The target was a sporulation protein from Rossellomorea marisflavi.

Target sequence: MKTPGFIGNMVVSETFTGSMWLNVASLLGKGLLRSIDKRRSPMLLRKYMSLNGVGSAMIDLTLPKDHYRKGEKLSGKFHINGGIVDQLLTKIECQLVVIYENGKKEEIIDTRIVAITHALETEEKDMYSFVYQIPDDLPGEHSGARYLFRTKLKFEEGQDSVDEDYVTIQ

Starting minibinder sequence: MSHRIIVELSIPKRDGHWRYDLEADVYAVDEDGNERLIGVLEAVIESDTPLDPDALIAAHRARMEAGL

Structure prediction before any mutation:
């Protein structure tokens, strides 16, 4: 049986499903509330720290250059480095944001979400391709606006990991 | 042979109107873990009210899975 035709190029990393060990809803609700920090194992302490952003997995968007033209197609990579515990990744959210002069106002131009379900092991490295078509028209072109990509790595539980990359768009 | 589906959602800025561009890529995965892109399912959804991104992603994934 022939599979459907190939429409576009996209490179993605393998996804491993380890959601069973990350099913903290039932266990977390009882064990964590009862003062987990009294004499719990080092793994439970690391888990608690990770939920509060300490030693959590990190994301970095790598771009080939820092200046682009409107309408240009951009190709980059999301690099993910595992932290001190295994974590279930749920999505990568990357937003193009315009920041106006004075720095007090920002506007989200586009939001890209890559839905992943991946049990990222401690210190595991992973990579996802990022391909983005910069709009032909952008707000802020006459006001000295600054642009950045704000990337968030989201987990089943715990704080997001955030990365920001400024770019010049002309 | 196993399959891996990656869903992407793009939400361009609109005033009073919401557009959601969805793409589901399906990969065939061999015994050695090598991946080959074998299909892409695209959809555009426009709405006068905001929709739940997680629900849109889940529905689009399910639609791609149904075609396998």
């Amino acid at each position: 049986m022939k599979t459907p035709g190939f429409i576009g190029n996209m490179v993605v990393s393998e996804t491993f499903t380890g959601s069973m060990w990350l099913n903290v809803a039932s266990l977390l609700g009882k064990g964590l509330l009862r003062s987990i920090d009294k004499r719990r194992s080092p793994m439970l302490l690391r888990k608690y720290m990770s939920l509060n952003g300490v030693g959590s997995a990190m994301i970095d968007l790598t771009l080939p250059k820092d200046h682009y033209r409107k309408g240009e197609k951009l190709s980059g990579k999301f690099h993910i480095n595992g932290g001190i515990v295994d974590q279930l990744l749920t999505k990568i959210e990357c937003q193009l944001v315009v920041i106006y002069e004075n720095g007090k106002k920002e506007e989200i131009i586009d939001t890209r979400i890559v839905a992943i379900t991946h049990a990222l092991e401690t210190e595991e490295k992973d990579m996802y391709s990022f391909v983005y078509q910069i709009p032909d028209d952008l707000p802020g072109e006459h006001s000295g606006a600054r642009y950045l990509f704000r990337t968030k790595l989201k987990f089943e539980e715990g704080q997001d990991s955030v990365d920001e990359d400024y770019v010049t768009i002309q | 042979m196993s399959h891996r589906i990656i869903v992407e959602l793009s939400i361009p800025k609109r005033d009073g109107h919401w557009r959601y561009d969805l793409e589901a890529d399906v990969y065939a995965v061999d015994e050695d873990g090598n991946e080959r892109l074998i299909g892409v399912l695209e959809a555009v959804i426009e709405s006068d009210t905001p929709l739940d991104p997680d629900a849109l992603i889940a529905a689009h994934r399910a639609r791609m899975e149904a075609g396998l």

All structures and binding changes described here were predicted by computation, not observed in experiments.

## Mutant 1

The first edits were E8->Q + I11->T + E42->A. In the binder's first strand, E8 had formed a salt bridge with target R112 and packed against V114, while I11 had shared a backbone hydrogen bond with target T111. Binder E42 had no stable contact.

Our calculations indicated that these edits disfavored complex formation. Q8 hydrogen-bonded to target R112 and T11 kept the backbone pairing, but the binder shifted and its K13 lost the salt bridge to target E107 and packing against E107 and I109. Those losses may explain the result. The starting design remained the parent sequence.

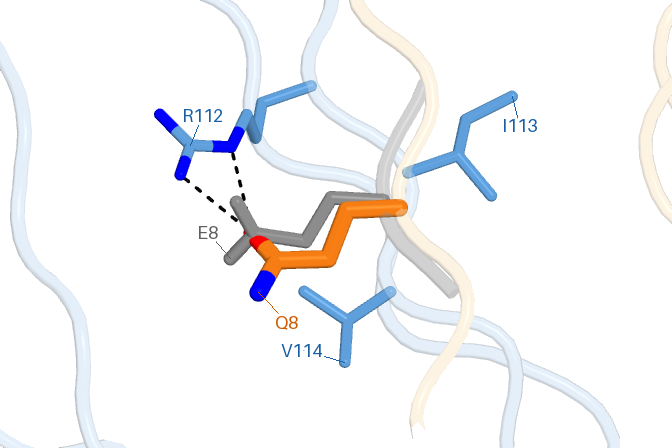
E8->Q beside target R112, I113 and V114, with the old side chain gray, the new one orange and target residues blue. Dashes in these pictures mark polar contacts in a single prediction; the discussion ignores those that don't recur across predictions.

## Mutant 2

This mutant combined R4->E + E42->M + R61->N. Binder R4, in the first strand, had grazed target Y128, and helix residue R61 had grazed target A115. E42 had no regular partner.

When modeled, the combination appeared to impair binding severely, and it was dropped. No reliable binding arrangement emerged. The sparse original contacts did not explain this, although replacing two arginines altered the binder's charge.

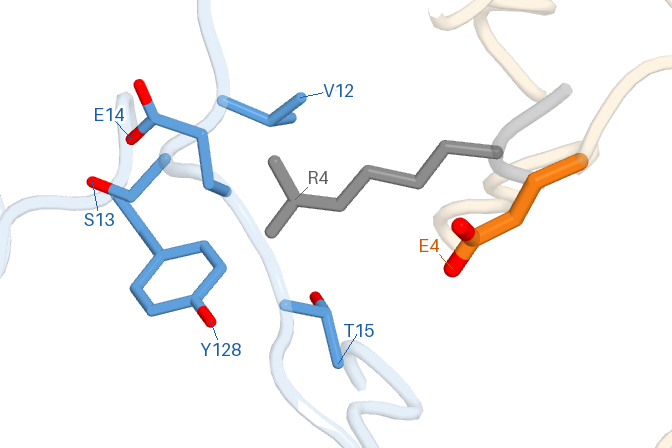
R4->E overlaid on the parent complex, near target V12, S13, E14, T15 and Y128.

## Mutant 3

In E8->Q + L37->M + G39->A, the salt-bridge partner of target R112 changed along with two third-strand residues that lacked stable contacts.

In the model, the edits left the binder about as sticky as the parent sequence, which was retained. Q8 hydrogen-bonded to target R112 and still packed against V114, while M37 and A39 brushed the target loop around N9. A charge at binder position 8 therefore seemed dispensable.

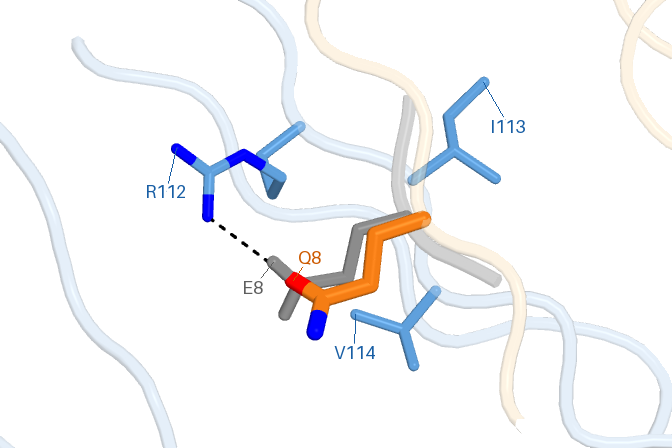
E8->Q with target R112, I113 and V114.

## Mutant 4

The edits L9->M + I57->H + R61->I involved the first strand and the helix. L9 had met target I113 through both backbone and side chain, I57 had rested against target A115, and R61 had only grazed it.

Calculations indicated that the set strongly disfavored complex formation, and it was discarded. The binder could not be placed with confidence. The hydrophobic patch at target I113 and A115 may accommodate a polar histidine poorly, but no edit was tested alone.

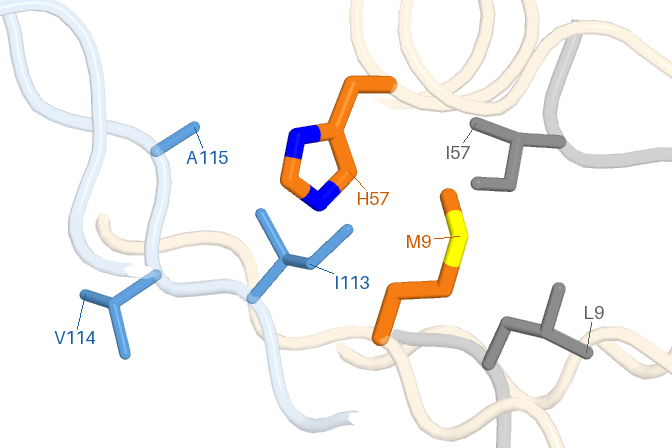
L9->M and I57->H near target I113, V114 and A115.

## Mutant 5

Y27->S + R36->M + G39->Y altered the second and third strands, at positions without persistent target contacts.

As modeled, the edits appeared to leave binding essentially unaffected and were not kept. The binder shifted, but none of the new residues engaged the target, which probably accounted for the tolerance.

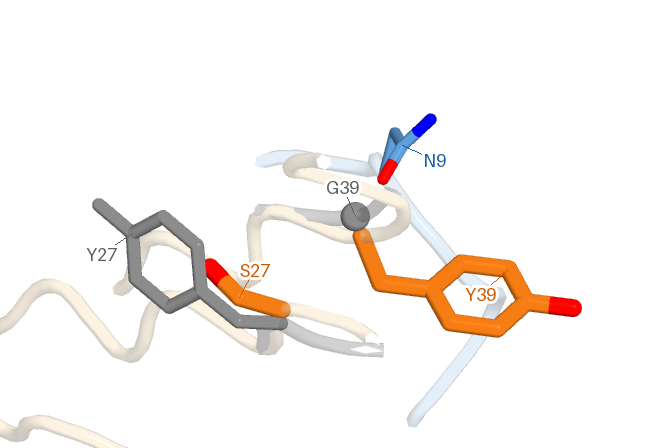
G39->Y and Y27->S with target N9.

## Mutant 6

D32->E + L37->K + G67->L changed a loop, the third strand and the end of the helix. None of the old residues had consistently touched the target.

The edits rendered the binder stickier in the prediction, and this mutant became the parent sequence. The binder moved, yet the new residues made no stable contacts that would explain the gain. Leucine favors helices more than glycine does, so an indirect effect was possible.

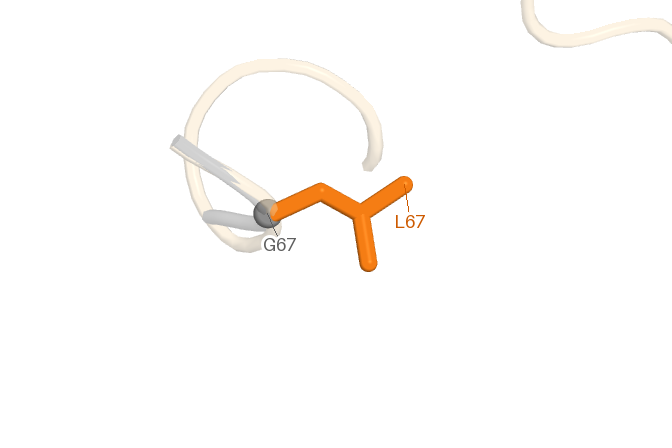
G67->L, with no target residue close enough to be drawn.

## Mutant 7

Next came S10->N + P12->R + D54->E. In the first strand, S10 had hydrogen-bonded to target R112, and P12 had lightly touched target I109 and D110. Helix residue D54 had formed a salt bridge with target K91.

Our calculations indicated that these edits favored complex formation, and all three were carried forward. R12 formed a salt bridge with target D110 and packed against D110 and P135. E54 kept the bridge to target K91, whereas binder N10 and K13 lost hydrogen bonds. Placing a long, positive side chain beside the target's aspartate was the likeliest benefit, though it was not isolated.

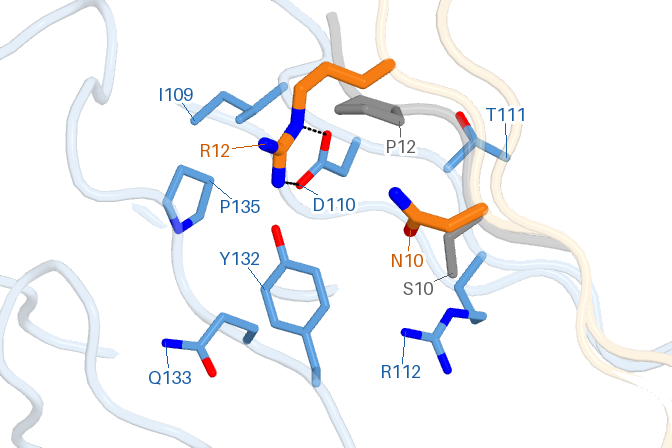
P12->R and S10->N near target I109, D110, R112 and P135.

## Mutant 8

This mutant carried N10->T + I57->L + H60->M. N10 had lain loosely against target D110 to R112 and Y132, I57 had packed against target A115, and H60 had no steady partner.

In the modeled complex, binding appeared about unchanged, so the parent sequence stood. T10 hydrogen-bonded to target R112 and packed against D110 without a net gain. L57 still met target A115, suggesting that either aliphatic side chain suited that spot.

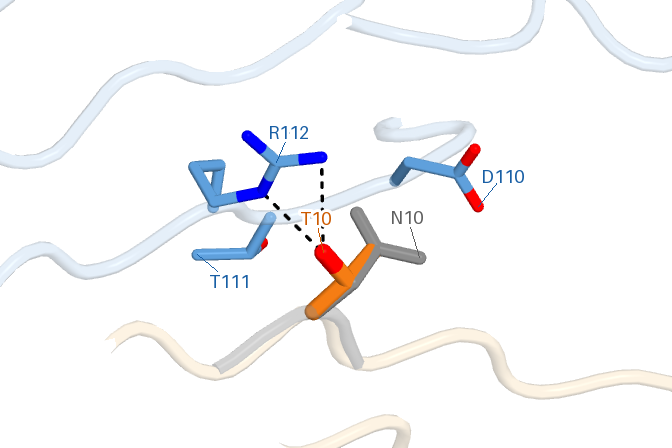
N10->T with target D110, T111 and R112.

## Mutant 9

R12->N + A59->V + R63->L replaced the arginine that had engaged target D110 and P135, plus two helix residues then without stable contacts.

The model made this binder far less sticky and found no dependable placement for it, so the edits were dropped. Short, neutral asparagine cannot form the salt bridge to target D110, a plausible cause, although the helix edits may have contributed.

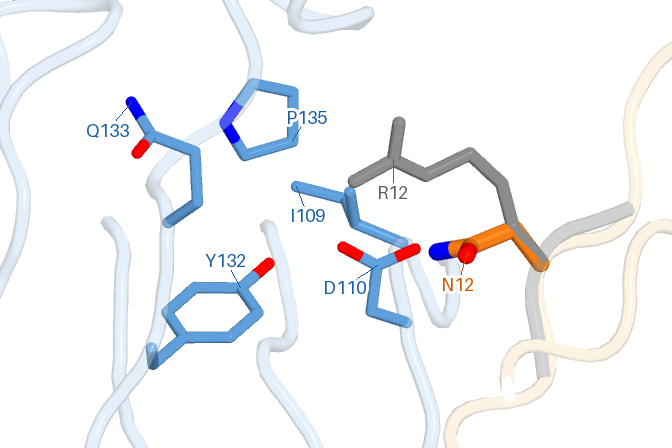
R12->N overlaid on the parent complex, near target I109, D110 and P135.

## Mutant 10

N10->S + I38->V + E54->D restored two starting residues and shortened a third-strand side chain. N10 had made only glancing contacts, I38 had made no stable ones, and E54 had paired with target K91.

By our calculations, the edits favored complex formation, giving a new parent sequence. S10 regained the hydrogen bond to target R112, D54 kept its salt bridge, and V38 brushed target F6, G8 and N9. As the binder shifted, its R14 gained a salt bridge with target D110, its V40 a backbone hydrogen bond with target M10, and its L41 packing against target V12. The gain may have come from this broader interface.

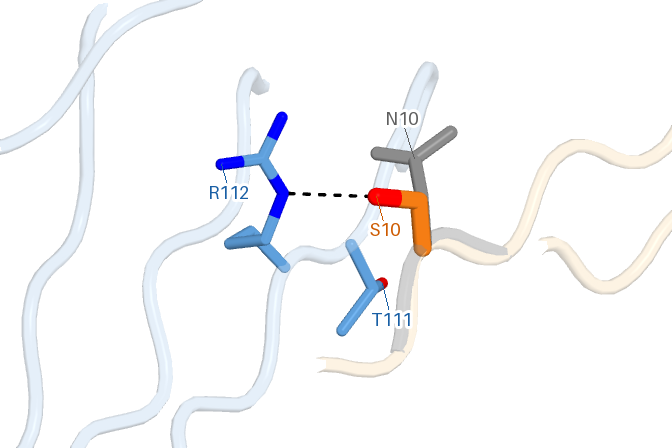
N10->S beside target T111 and R112.

## Mutant 11

The edits were R12->L + A43->K + L51->P. R12 had bridged to target D110, third-strand A43 had grazed target E14, and loop residue L51 had packed against L22 in a target helix.

Once modeled, the set appeared to impair binding greatly and was rejected. The binder sat differently: L12 touched target D110 without pairing charges, and neither K43 nor P51 held a contact. Losing both a salt bridge and a hydrophobic contact probably contributed.

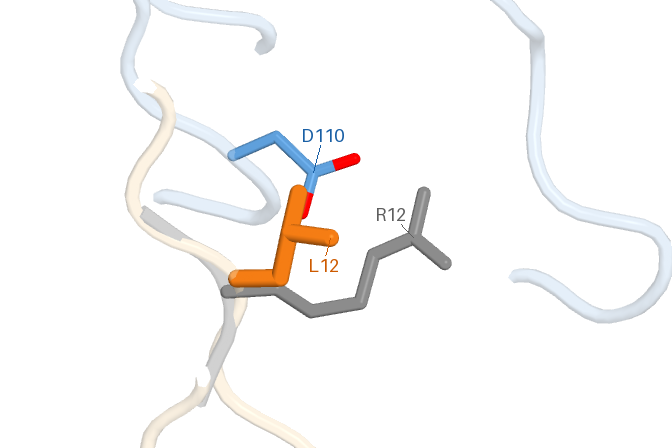
R12->L beside target D110.

## Mutant 12

In S10->T + K37->L + V38->I, the old serine had hydrogen-bonded to target R112, while K37 and V38 had skimmed the target loop around N9.

The binder was predicted to be hardly more or less sticky, and the parent sequence was kept. T10 preserved the hydrogen bond, presumably through its hydroxyl. Binder I11 and L41 lost packing and V40 lost its backbone bond to target M10, so those contacts seemed not to be essential here.

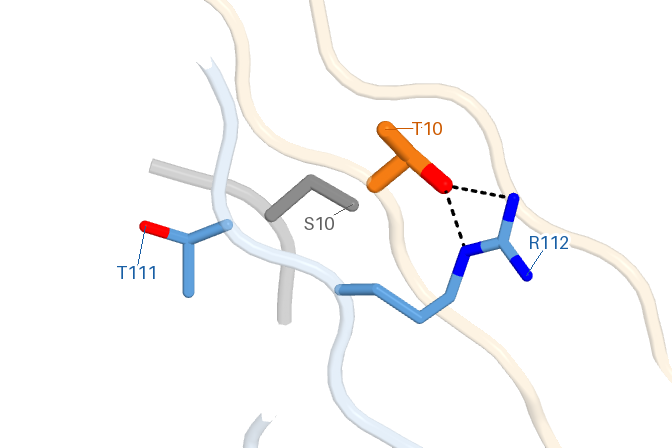
S10->T beside target T111 and R112.

## Mutant 13

This mutant combined I11->L + R12->Y + E42->L. Binder I11 and E42 had made backbone hydrogen bonds with target T111 and V12, respectively, and R12 had engaged target D110 and P135.

Calculations indicated that the edits strongly disfavored complex formation, and none was retained. L11 kept its contacts, but Y12 merely packed against target D110 and L42 lost the backbone pairing. Binder R14 also lost its bridge to target D137, and binder I45 its packing against target F16. Weakening both contacting strands likely explained the size of the effect.

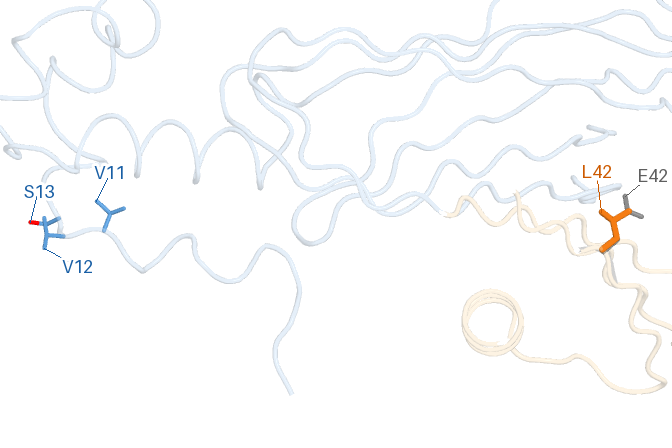
E42->L near target V11, V12 and S13.

## Mutant 14

S10->N + R12->V + L51->W changed residues that had contacted target R112, D110 and L22, respectively.

In the model, these edits appeared to impair binding severely and were set aside. N10 packed against target R112 without a hydrogen bond, V12 scarcely reached target D110, and W51 only grazed target G18 and M20. The third strand lost contacts with target M10, G18 and W21. The missing arginine and the bulk of tryptophan were both plausible causes.

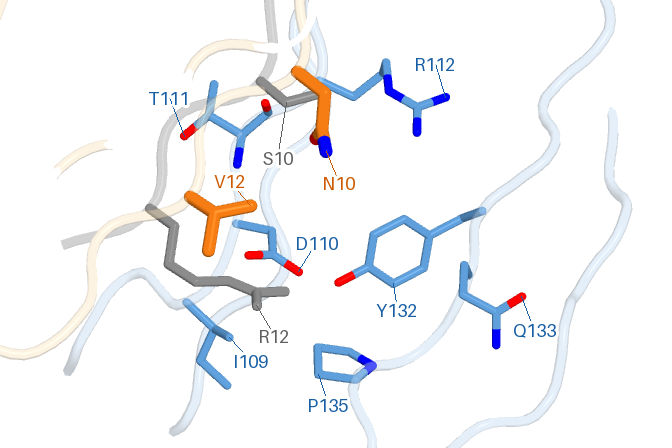
R12->V and S10->N near target I109, D110, R112 and P135.

## Mutant 15

The next set was L9->I + R63->Y + M64->D. L9 had paired with target I113. On the helix, R63 had formed a salt bridge with target E14, and M64 had packed against target F6.

The edits rendered the modeled binder much less sticky and were not adopted. I9 preserved its contacts, Y63 traded the salt bridge for a hydrogen bond and packing, and D64 no longer met target F6. Binder R14 and L67 also lost contacts. The helix edits seemed the likelier cause, since a carboxylate is a poor partner for a phenylalanine ring.

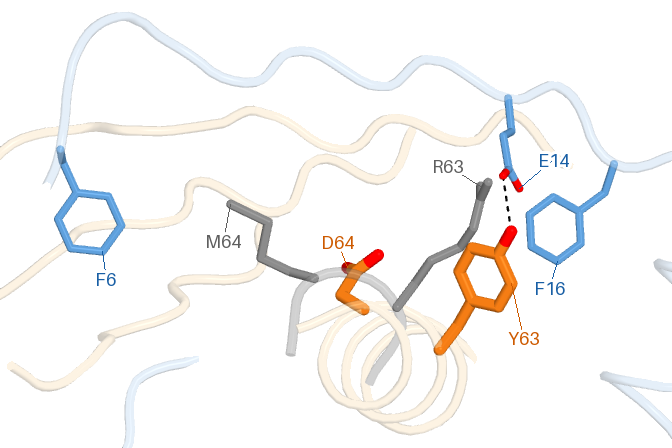
R63->Y and M64->D near target F6, E14 and F16.

## Mutant 16

In R12->F + V38->I + E42->P, R12 had bridged to target D110, V38 had brushed the target loop around G8, and E42 had paired with the backbone of target V12.

Our calculations indicated that this set disfavored complex formation, leaving the parent sequence in place. F12 only packed against target D110, and binder R14 and V40 lost polar contacts. P42 made no stable contact, consistent with proline lacking the amide hydrogen used in strand pairing.

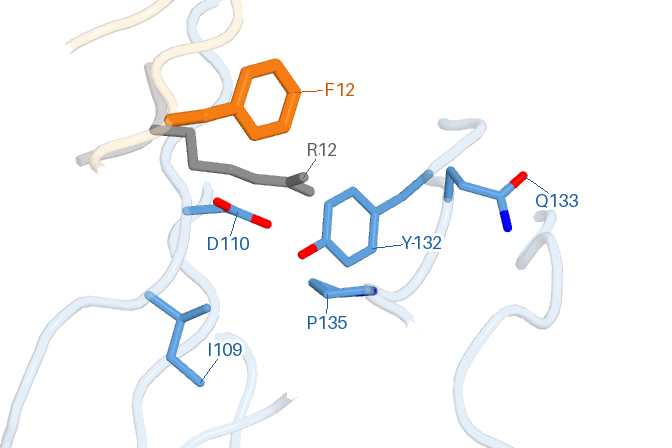
R12->F near target I109, D110 and P135.

## Mutant 17

This mutant carried M1->V + G39->A + L56->Y. M1 had no stable contact, G39 had lain lightly against target F6 and G8 to M10, and helix residue L56 had packed against target W21.

As modeled, the edits appeared to impair binding and were dropped. None of the new residues engaged the target, and binder V40 to E42 lost their hold on target M10 and V12. Position 39 had tolerated larger residues in an earlier parent sequence, so either that site had become tighter or tyrosine fitted poorly beside target W21.

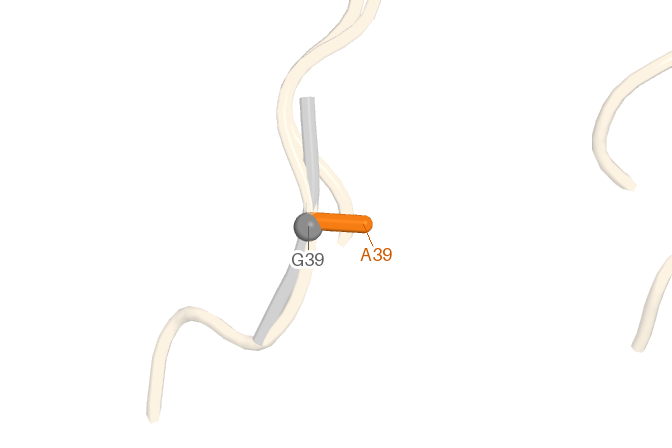
G39->A, with no target residue near enough to be drawn.

## Mutant 18

The edits were I45->S + L56->I + R61->H. Third-strand I45 had packed against target F16 and W21, L56 had also met target W21, and R61 had grazed target A115.

The binder was predicted to be less sticky, and the edits were not kept. All three positions lost contact, and the third strand again parted from target M10 and V12. Small, polar serine probably could not cover the aromatic patch, though the other edits may have shared responsibility.

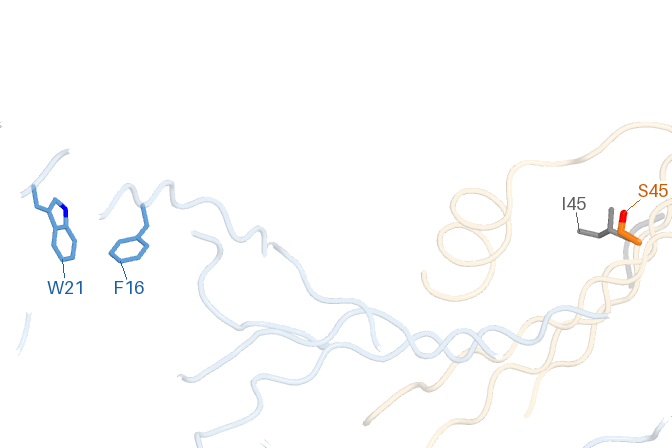
I45->S near target F16 and W21.

## Overall result

Mutant 10 was the best design, with far better predicted binding than the start and a confidently modeled interface. Its net edits were P12->R + D32->E + L37->K + I38->V + G67->L.

Final sequence: MSHRIIVELSIRKRDGHWRYDLEADVYAVDEEGNERKVGVLEAVIESDTPLDPDALIAAHRARMEALL

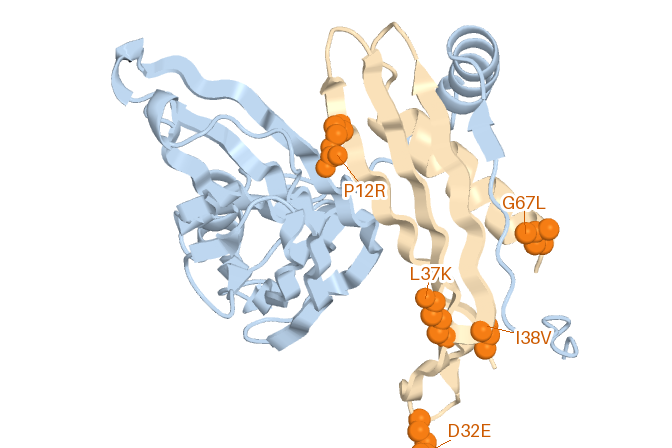
The whole final complex, with the target pale blue, the binder pale orange and side chains that differ from the start as orange spheres.

The predictions favored a binder that paired backbones with two stretches of the target: binder V7, L9 and I11 with target A115, I113 and T111, and binder V40, E42, V44 and E46 with target M10, V12, E14 and G18. Complementary charges flanked these strands. Binder R12 and R14 faced the acidic patch of target D110 and D137, binder R63 faced target E14, and either acid at binder position 54 paired with target K91. Target R112 accepted glutamate or glutamine at binder position 8, and serine or threonine at position 10.

The predictions also favored nonpolar side chains over the target's hydrophobic patches: binder L9 and I57 at target I113 and A115, binder I45 and L56 at target F16 and W21, binder L51 at target L22, and binder M64 and L67 at target F6 and M10. Because edits came in groups, individual preferences remained inferences. The clearest change to avoid was replacing binder R12, since every mutant that did so was predicted to bind worse. The models also argued against proline in the pairing stretch of the third strand, and against polar or much bulkier residues at the nonpolar contacts.